# Reading a minibinder's interface with a nucleoside 2-deoxyribosyltransferase

The target is a nucleoside 2-deoxyribosyltransferase, or possibly one domain of it, from the candidate division Zixibacteria. Its site combines helices and loops, with nonpolar, polar and charged side chains. The binder has 66 residues, forming two helices joined by a loop.

Target sequence: MKIFLGGIIQGSNVGSEICNQNYREQIKNILRKKYPDVEIFDPFEDHRHSVNYDDAQARRTFSMHLDELKSSDLMIAYLPQASLGTAIEMWEACRNGVPIVSISPLTTNWIVRFLTDKNFETIDSFEIFVIKNDLRKLFNRDQGHYRKIGEKV

Starting binder: SEEEDEAEEAAFEAEFDREFQEEAQNDIKSGFYSPSMIRVLKEKREEMKAEVMEEFREWLEERRAQ

Predicted complex (target, then binder):
Amino acid sequence: MKIFLGGIIQGSNVGSEICNQNYREQIKNILRKKYPDVEIFDPFEDHRHSVNYDDAQARRTFSMHLDELKSSDLMIAYLPQASLGTAIEMWEACRNGVPIVSISPLTTNWIVRFLTDKNFETIDSFEIFVIKNDLRKLFNRDQGHYRKIGEKV
Amino acid sequence: SEEEDEAEEAAFEAEFDREFQEEAQNDIKSGFYSPSMIRVLKEKREEMKAEVMEEFREWLEERRAQ
Repeated sequence: MKIFLGGIIQGSNVGSEICNQNYREQIKNILRKKYPDVEIFDPFEDHRHSVNYDDAQARRTFSMHLDELKSSDLMIAYLPQASLGTAIEMWEACRNGVPIVSISPLTTNWIVRFLTDKNFETIDSFEIFVIKNDLRKLFNRDQGHYRKIGEKV
Repeated sequence: SEEEDEAEEAAFEAEFDREFQEEAQNDIKSGFYSPSMIRVLKEKREEMKAEVMEEFREWLEERRAQ
């Protein structure tokens, strides 16, 4: 099973601190406990040094992220706040039939309202779901049906 | 009616644009992304908007046809 772990870092304005990386590790730990052989792609681990990227590097990096996403069985998006990259990734997942689980309090945001197949407002509620259920059932959708934006309302 | 659908489309687009600005603002404030990455992401977000808006219009037309 291959999971793309999307979402943003909720950083401080000081520029010296990335406060929310612990939440990404919490999510990884929940998944690895249930699925010991899970392959998790975390774009933030690969791009801590992206602050020095030029346009060509930025474009190649994001294209590589989208390629990893398209080959994934599931996207899990951690969204404490809205983000450009995560929104684009979720749109591409939706268009390519990759199921999306989001962890976000942003229940009125377009990303959560229209793009996710299942949303959990907290990591705790996500953990309870993973303990009681099998995420792999999301991979066995009967058709590659892409749901139009309005159908989720 | 078409008039109600046009108003709904305009409201959706306005909300979508407001959320774009919030997304960009959050990413800039994080300090994690280079100016180049921000520029590339903004370009892709604009491309996505065209796709999203086209799909929303198609959904409204299908709803009217029911």

All structures and binding effects here are computed rather than measured, and could be mistaken. Every change is to the binder, and the starting design is the first running best.

## 1. F12V and D27W

Binder Phe12 rests on the target's Phe114 and Ile149, while Asp27 hydrogen-bonds to the target's Ser83 and Leu84 backbone. What is the net effect of F12V with D27W?

A large predicted loss in binding. The variant finds no reliable placement, so its contacts cannot be read. Either shrinking a nonpolar contact or replacing a small hydrogen-bond acceptor with a bulky ring could be responsible.

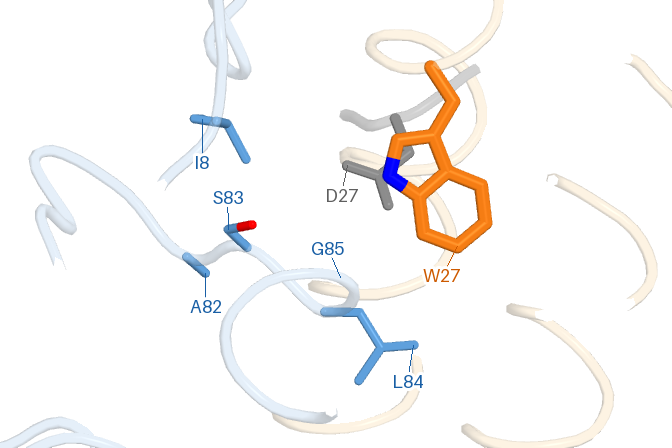
D27W near target Ser83 and Leu84, with the old side chain gray, the new one orange and target residues blue. Each close-up shows one of several predicted models, with close polar atoms joined by dashes; the text goes by what most predictions agree on, which may be fewer bonds.

## 2. R39K and E43S

On the second helix, Arg39 and Glu43 form salt bridges with the target's Asp55 and Arg59. Which way do R39K and E43S shift affinity?

Neither way; predicted affinity is about unchanged, and the running best stays. Neither new residue keeps a lasting contact. The bridges appear dispensable, perhaps because water competes for those charges.

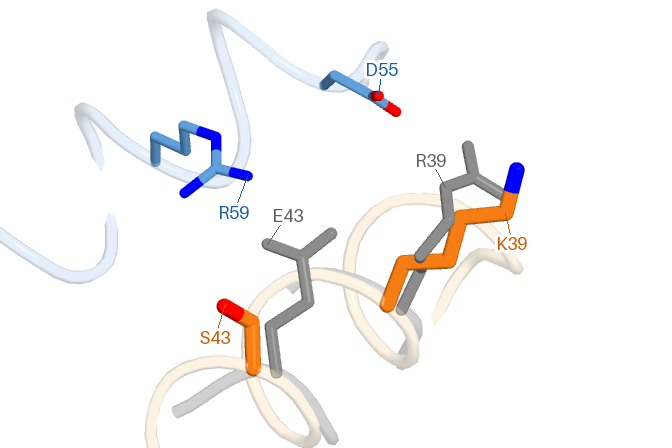
R39K and E43S with target Asp55 and Arg59.

## 3. R45Q and E55Y

Binder Arg45 lies against target Leu84, and binder Glu55 hydrogen-bonds to target Tyr146. Would R45Q with E55Y disrupt binding?

Yes, severely, by the prediction. Gln45 still meets Leu84, and Tyr55 touches the target's Tyr146 and Ile149 without the hydrogen bond. That bond may matter, though the change at 45 could also contribute.

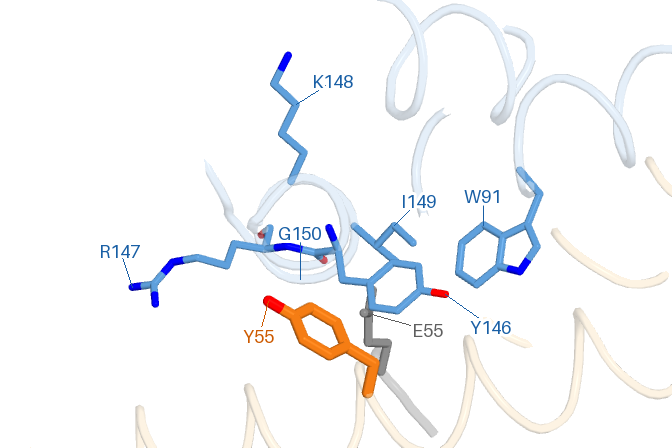
E55Y with target Tyr146 through Gly150.

## 4. D27L and L41K

Asp27 bonds to the target's Ser83 and Leu84, while Leu41 sits against its Phe62, Leu84 and Gly85. What is the net effect of D27L with L41K?

A large computed loss in binding. Leu27 makes no lasting contact, and Lys41 only grazes target Ile88. Both changes plausibly hurt: one removes hydrogen bonds, and the other brings charge to a greasy patch.

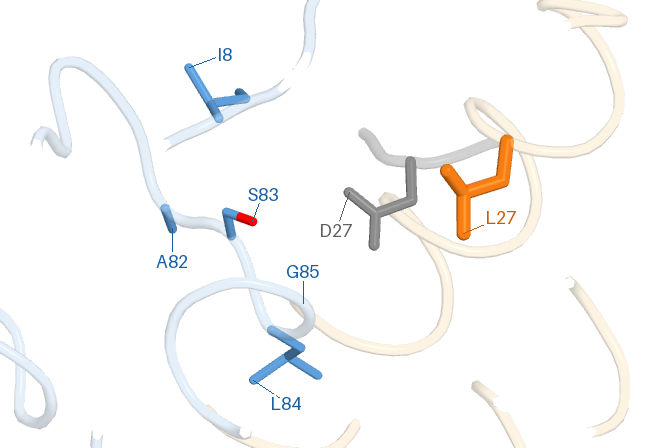
D27L beside target Ser83, Leu84 and Gly85.

## 5. F20M and L41F

Phe20, on the first helix, touches target Leu84, and Leu41 covers target Phe62, Leu84 and Gly85. In which direction do F20M and L41F move affinity?

Upward; predicted affinity rises, and this variant becomes the running best. Met20 just brushes Leu84, while Phe41 keeps the leucine's partners. The ring may fill that patch better, but the credit belongs to the pair.

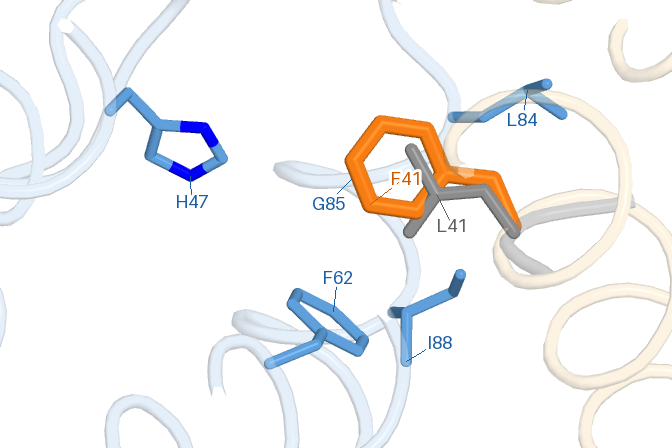
L41F with target Phe62, Leu84, Gly85 and Ile88.

## 6. E19D and F41L

Glu19 hydrogen-bonds to the target's Asn109 and Trp110 backbone, and Phe41 lies on the Phe62 patch. Would E19D with F41L disrupt binding?

Yes, modelled binding weakens. The shorter Asp19 keeps the Trp110 bond but loses Asn109. Leu41 retains the ring's partners and adds target Ile88, so any cost there may lie in quality of fit.

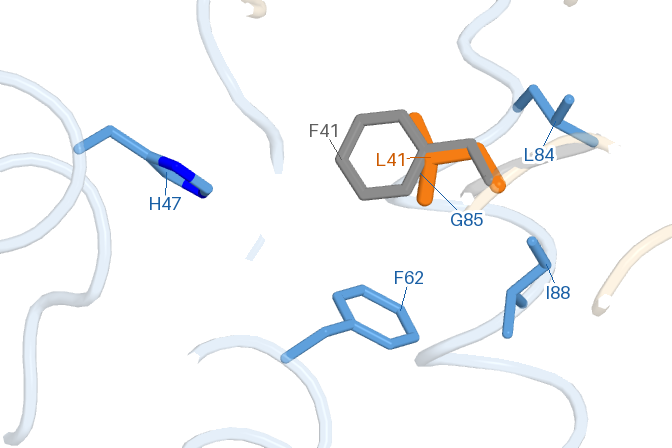
F41L with target Phe62, Leu84, Gly85 and Ile88.

## 7. D27I and M37F

Asp27 bonds to target Ser83 and Leu84, and Met37 touches target Ala58. What is the net effect of D27I with M37F?

A large predicted loss in binding. Phe37 spreads across the target's His47, Ser50, Tyr53, Ala58 and Thr61. Ile27 still touches Ser83 and Leu84 but cannot hydrogen-bond through its side chain, which is the likelier problem.

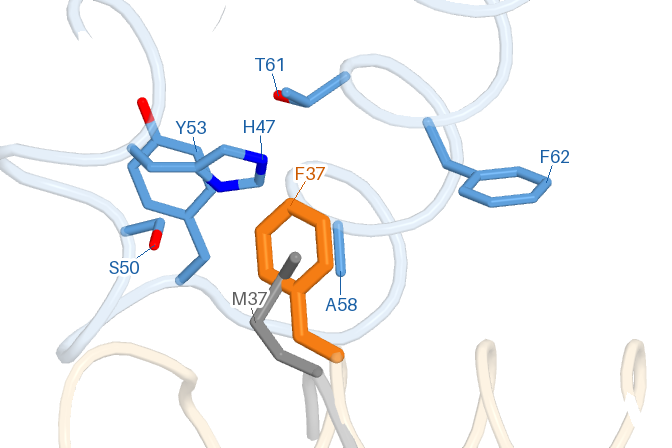
M37F with target His47, Ser50, Tyr53, Ala58 and Thr61.

## 8. D27W and E51R

Asp27 holds target Ser83 and Leu84, while Glu51 hydrogen-bonds to target Trp91 and pairs with target Arg95. Which way do D27W and E51R shift affinity?

Downward; predicted affinity drops sharply, and the complex has no dependable arrangement. Arg51 could repel Arg95, but Trp27 also appeared in the earlier variant that could not be placed, making it the common suspect.

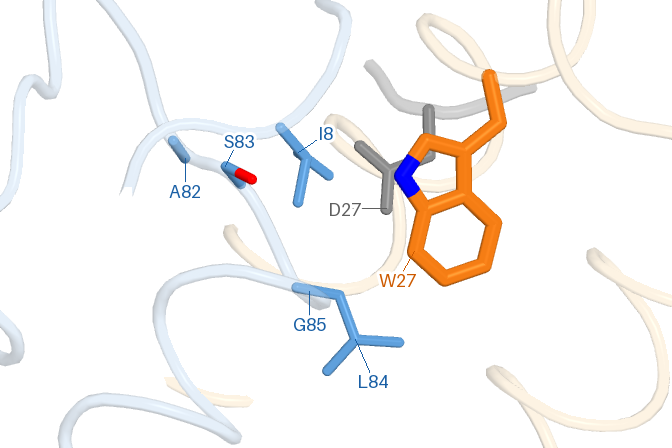
D27W near target Ser83, Leu84 and Gly85.

## 9. E19D and W59Y

Glu19 bonds to target Asn109 and Trp110, and Trp59 rests on target Gly150 and Glu151. Would E19D with W59Y disrupt binding?

No, modelled binding looks undisturbed, and the running best stays. Asp19 touches Trp110 without hydrogen bonds, while Tyr59 keeps its partners and bonds to the Gly150 backbone. Unless these effects cancel, Asp19 is tolerated, pointing toward F41L as the cost in variant 6.

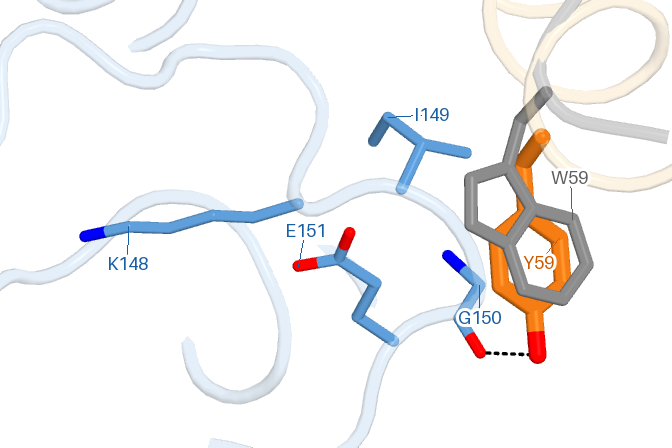
W59Y with target Gly150 and Glu151.

## 10. E23G and S36G

Glu23 lies along target Ala82, Ser83 and Leu84, and Ser36 hydrogen-bonds to target Tyr53 and Asp55. What is the net effect of E23G with S36G?

A predicted gain in binding, making this the running best. Gly36 gives up its bonds, but Gly23 forms a backbone-to-backbone hydrogen bond with Leu84, and binder Met20 reaches target Ala87 and Trp110. Removing the side chain at 23 probably lets the helix settle closer, though neither glycine is tested alone.

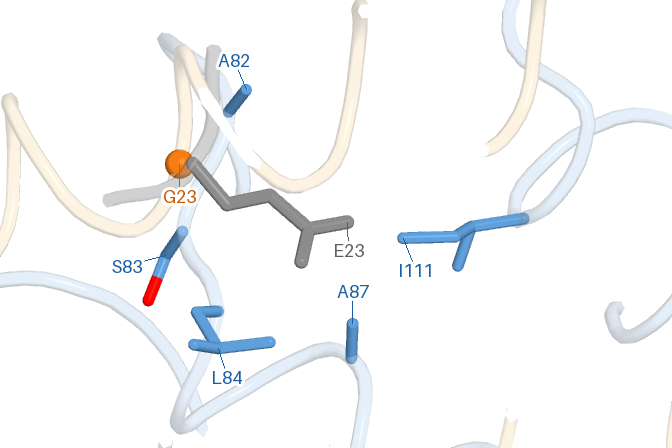
E23G with target Ala82, Ser83, Leu84 and Ala87.

## 11. F32L and K44L

In the binder's loop, Phe32 touches target Ile9 and bonds through its backbone to target Ser50. Lys44 lies on target Phe62 and Ile88. In which direction do F32L and K44L move affinity?

Neither; computed affinity holds, and the running best stays. Leu32 keeps Ile9, adds target Phe44 and moves its backbone bond to target His47. Leu44 keeps the lysine's partners, suggesting that a hydrocarbon stretch suffices there.

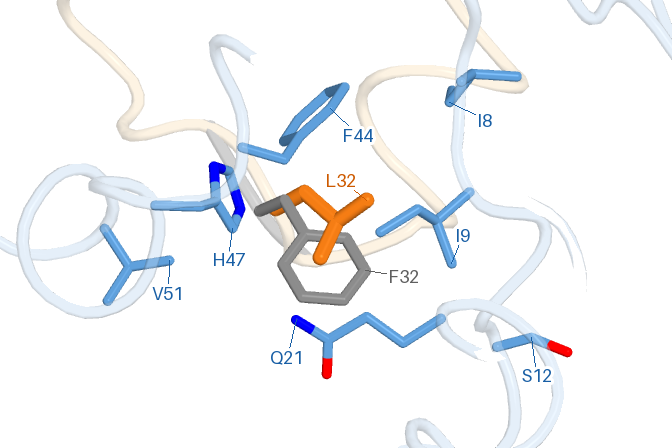
F32L with target Ile9, Phe44 and His47.

## 12. Y33F and M37F

Tyr33 touches target Phe44, and Met37 now lies on target Ala58, Thr61 and Phe62. Would Y33F with M37F disrupt binding?

No, predicted binding is much the same, and neither change is kept. Phe33 still meets Phe44, while Phe37 trades Phe62 for target Ser50 and Tyr53. This tolerance suggests that D27I caused the loss in variant 7.

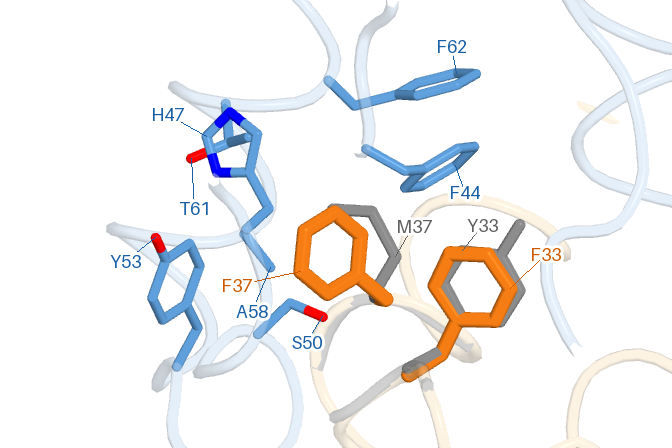
M37F and Y33F with target Phe44, Ser50, Tyr53, Ala58 and Thr61.

## 13. A24V and F41I

Ala24 touches target Leu84, and Phe41 covers target Phe62, Leu84, Gly85 and Ile88. What is the net effect of A24V with F41I?

No net effect is predicted, so the running best stays. Both new residues keep the same partners. Position 41 apparently needs no ring, although the contacts do not explain why the isoleucine variant fares better than the leucine one did.

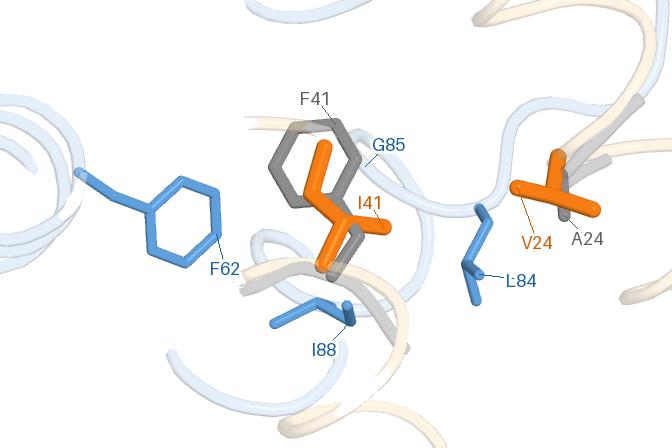
F41I and A24V with target Phe62, Leu84, Gly85 and Ile88.

## 14. G23V and E51V

Gly23 bonds to the target's Leu84 backbone, and Glu51 engages target Trp91 and Arg95. Which way do G23V and E51V shift affinity?

Downward; expected affinity falls steeply. Val23 touches target Ala82 through Leu84 without the backbone bond, and binder Met20 loses its hold on target Leu84, Ala87 and Trp110. Valine probably wedges the helix away. Val51 also forfeits a hydrogen bond and salt bridge, so the cost may be shared.

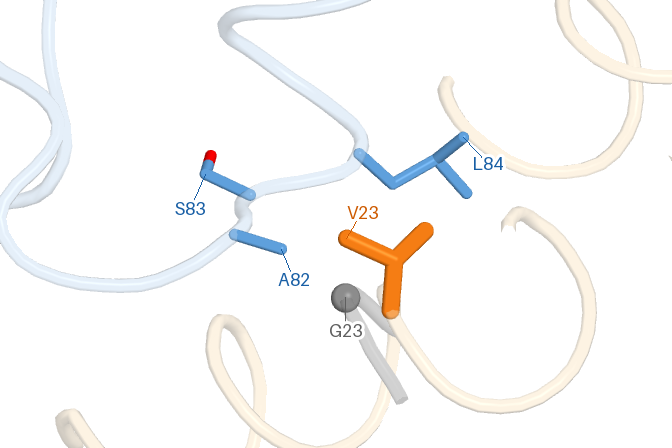
G23V with target Ala82, Ser83 and Leu84.

## 15. N26E and F32Y

Asn26 touches target Gln81 and bonds to the target's Ala82 backbone, while Phe32 meets target Ile9 and Ser50. Would N26E with F32Y disrupt binding?

No, computed binding looks undisturbed, and the running best stays. Glu26 only skims its neighbors, and Tyr32 keeps Ile9 but loses the Ser50 bond. Neither hydrogen bond seems essential.

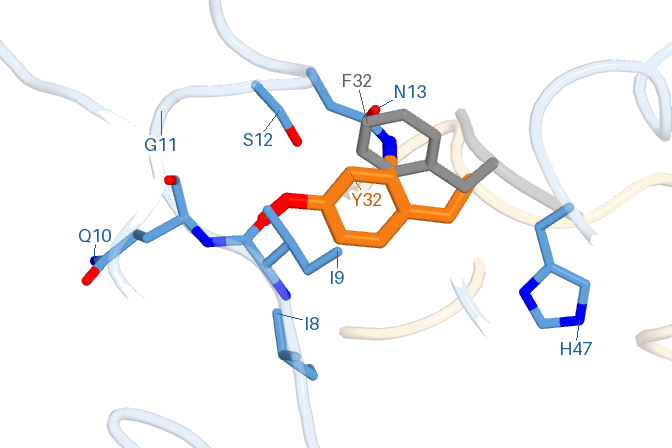
F32Y with target Ile8 through Asn13 and His47.

## 16. D27R and V52L

Asp27 now bonds to target Ser83 and the backbone of Leu84 and Gly85. Val52 nestles against target Trp91, Trp110 and Ile149. What is the net effect of D27R with V52L?

A large predicted loss in binding. Arg27 touches only target Ile8, Leu52 merely grazes Ile149, and binder Gly23 loses its bond. Arginine cannot accept hydrogen bonds as aspartate does, and leucine may also fit poorly between the tryptophans.

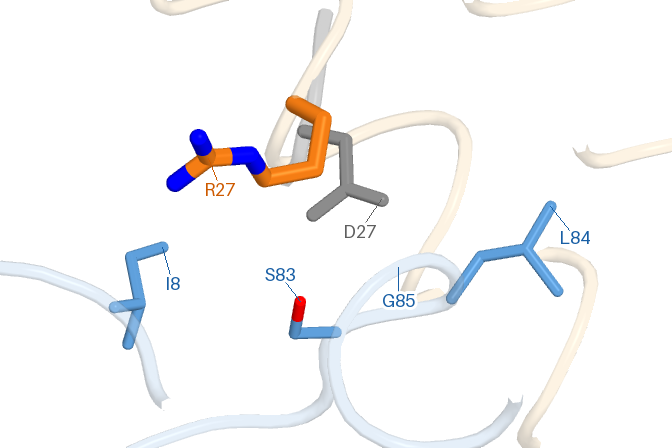
D27R with target Ile8, Ser83, Leu84 and Gly85.

## 17. N26T and R45I

Asn26 meets target Gln81 and Ala82, and Arg45 lies against target Leu84. In which direction do N26T and R45I move affinity?

Downward; predicted affinity drops. Thr26 preserves the asparagine's contacts and Ile45 adds target Ile88, yet binder Gly23 loses its backbone bond and Met20 leaves target Trp110. Either branched side chain may disturb the first helix's seating.

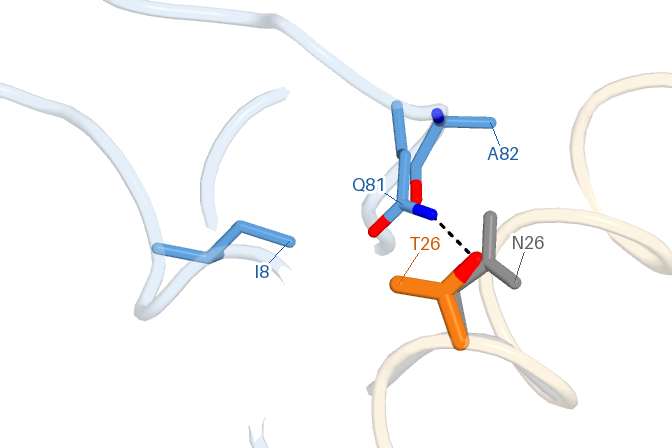
N26T with target Ile8, Gln81 and Ala82.

## What this target wants

The best design is variant 10, carrying F20M, L41F, E23G and S36G. Its modelled interface is confident, and it is predicted to bind far better than the start.

Final binder: SEEEDEAEEAAFEAEFDREMQEGAQNDIKSGFYSPGMIRVFKEKREEMKAEVMEEFREWLEERRAQ

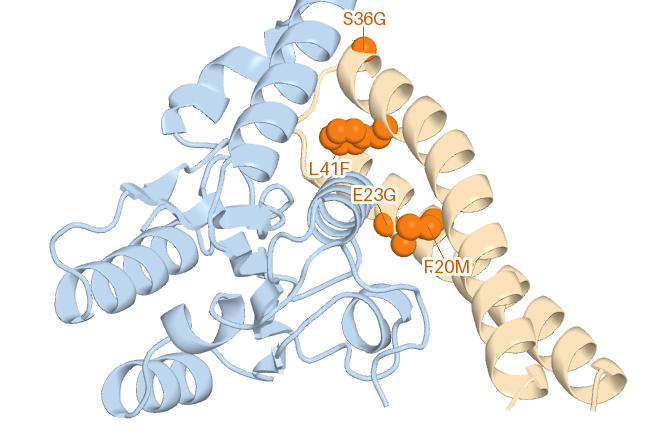
The final complex, with the target pale blue, the binder pale orange and side chains that differ from the start as orange spheres.

The predictions favor a close approach to the target's Ser83, Leu84 and Gly85. Binder Asp27 supplies short-range hydrogen-bond acceptors there, and every variant replacing it fares far worse, though always alongside another change. Gly23 appears to leave room for a backbone bond and for Met20 to reach target Trp110.

They also favor a substantial nonpolar residue at binder position 41, phenylalanine or isoleucine, against target Phe62 and Ile88. Binder Met48 and Val52 cover target Trp91 and Trp110. Phe12, Arg45, Glu51, Val52 and Glu55 are worth retaining, since their replacements occur only in weaker-predicted variants, although none is isolated.

Binder positions 32, 33, 37, 39, 43 and 44 appear more forgiving. The changes to avoid are bulk at 23, charge at 41 and, above all, trading the hydrogen bonds at 27 for a greasy or positive side chain.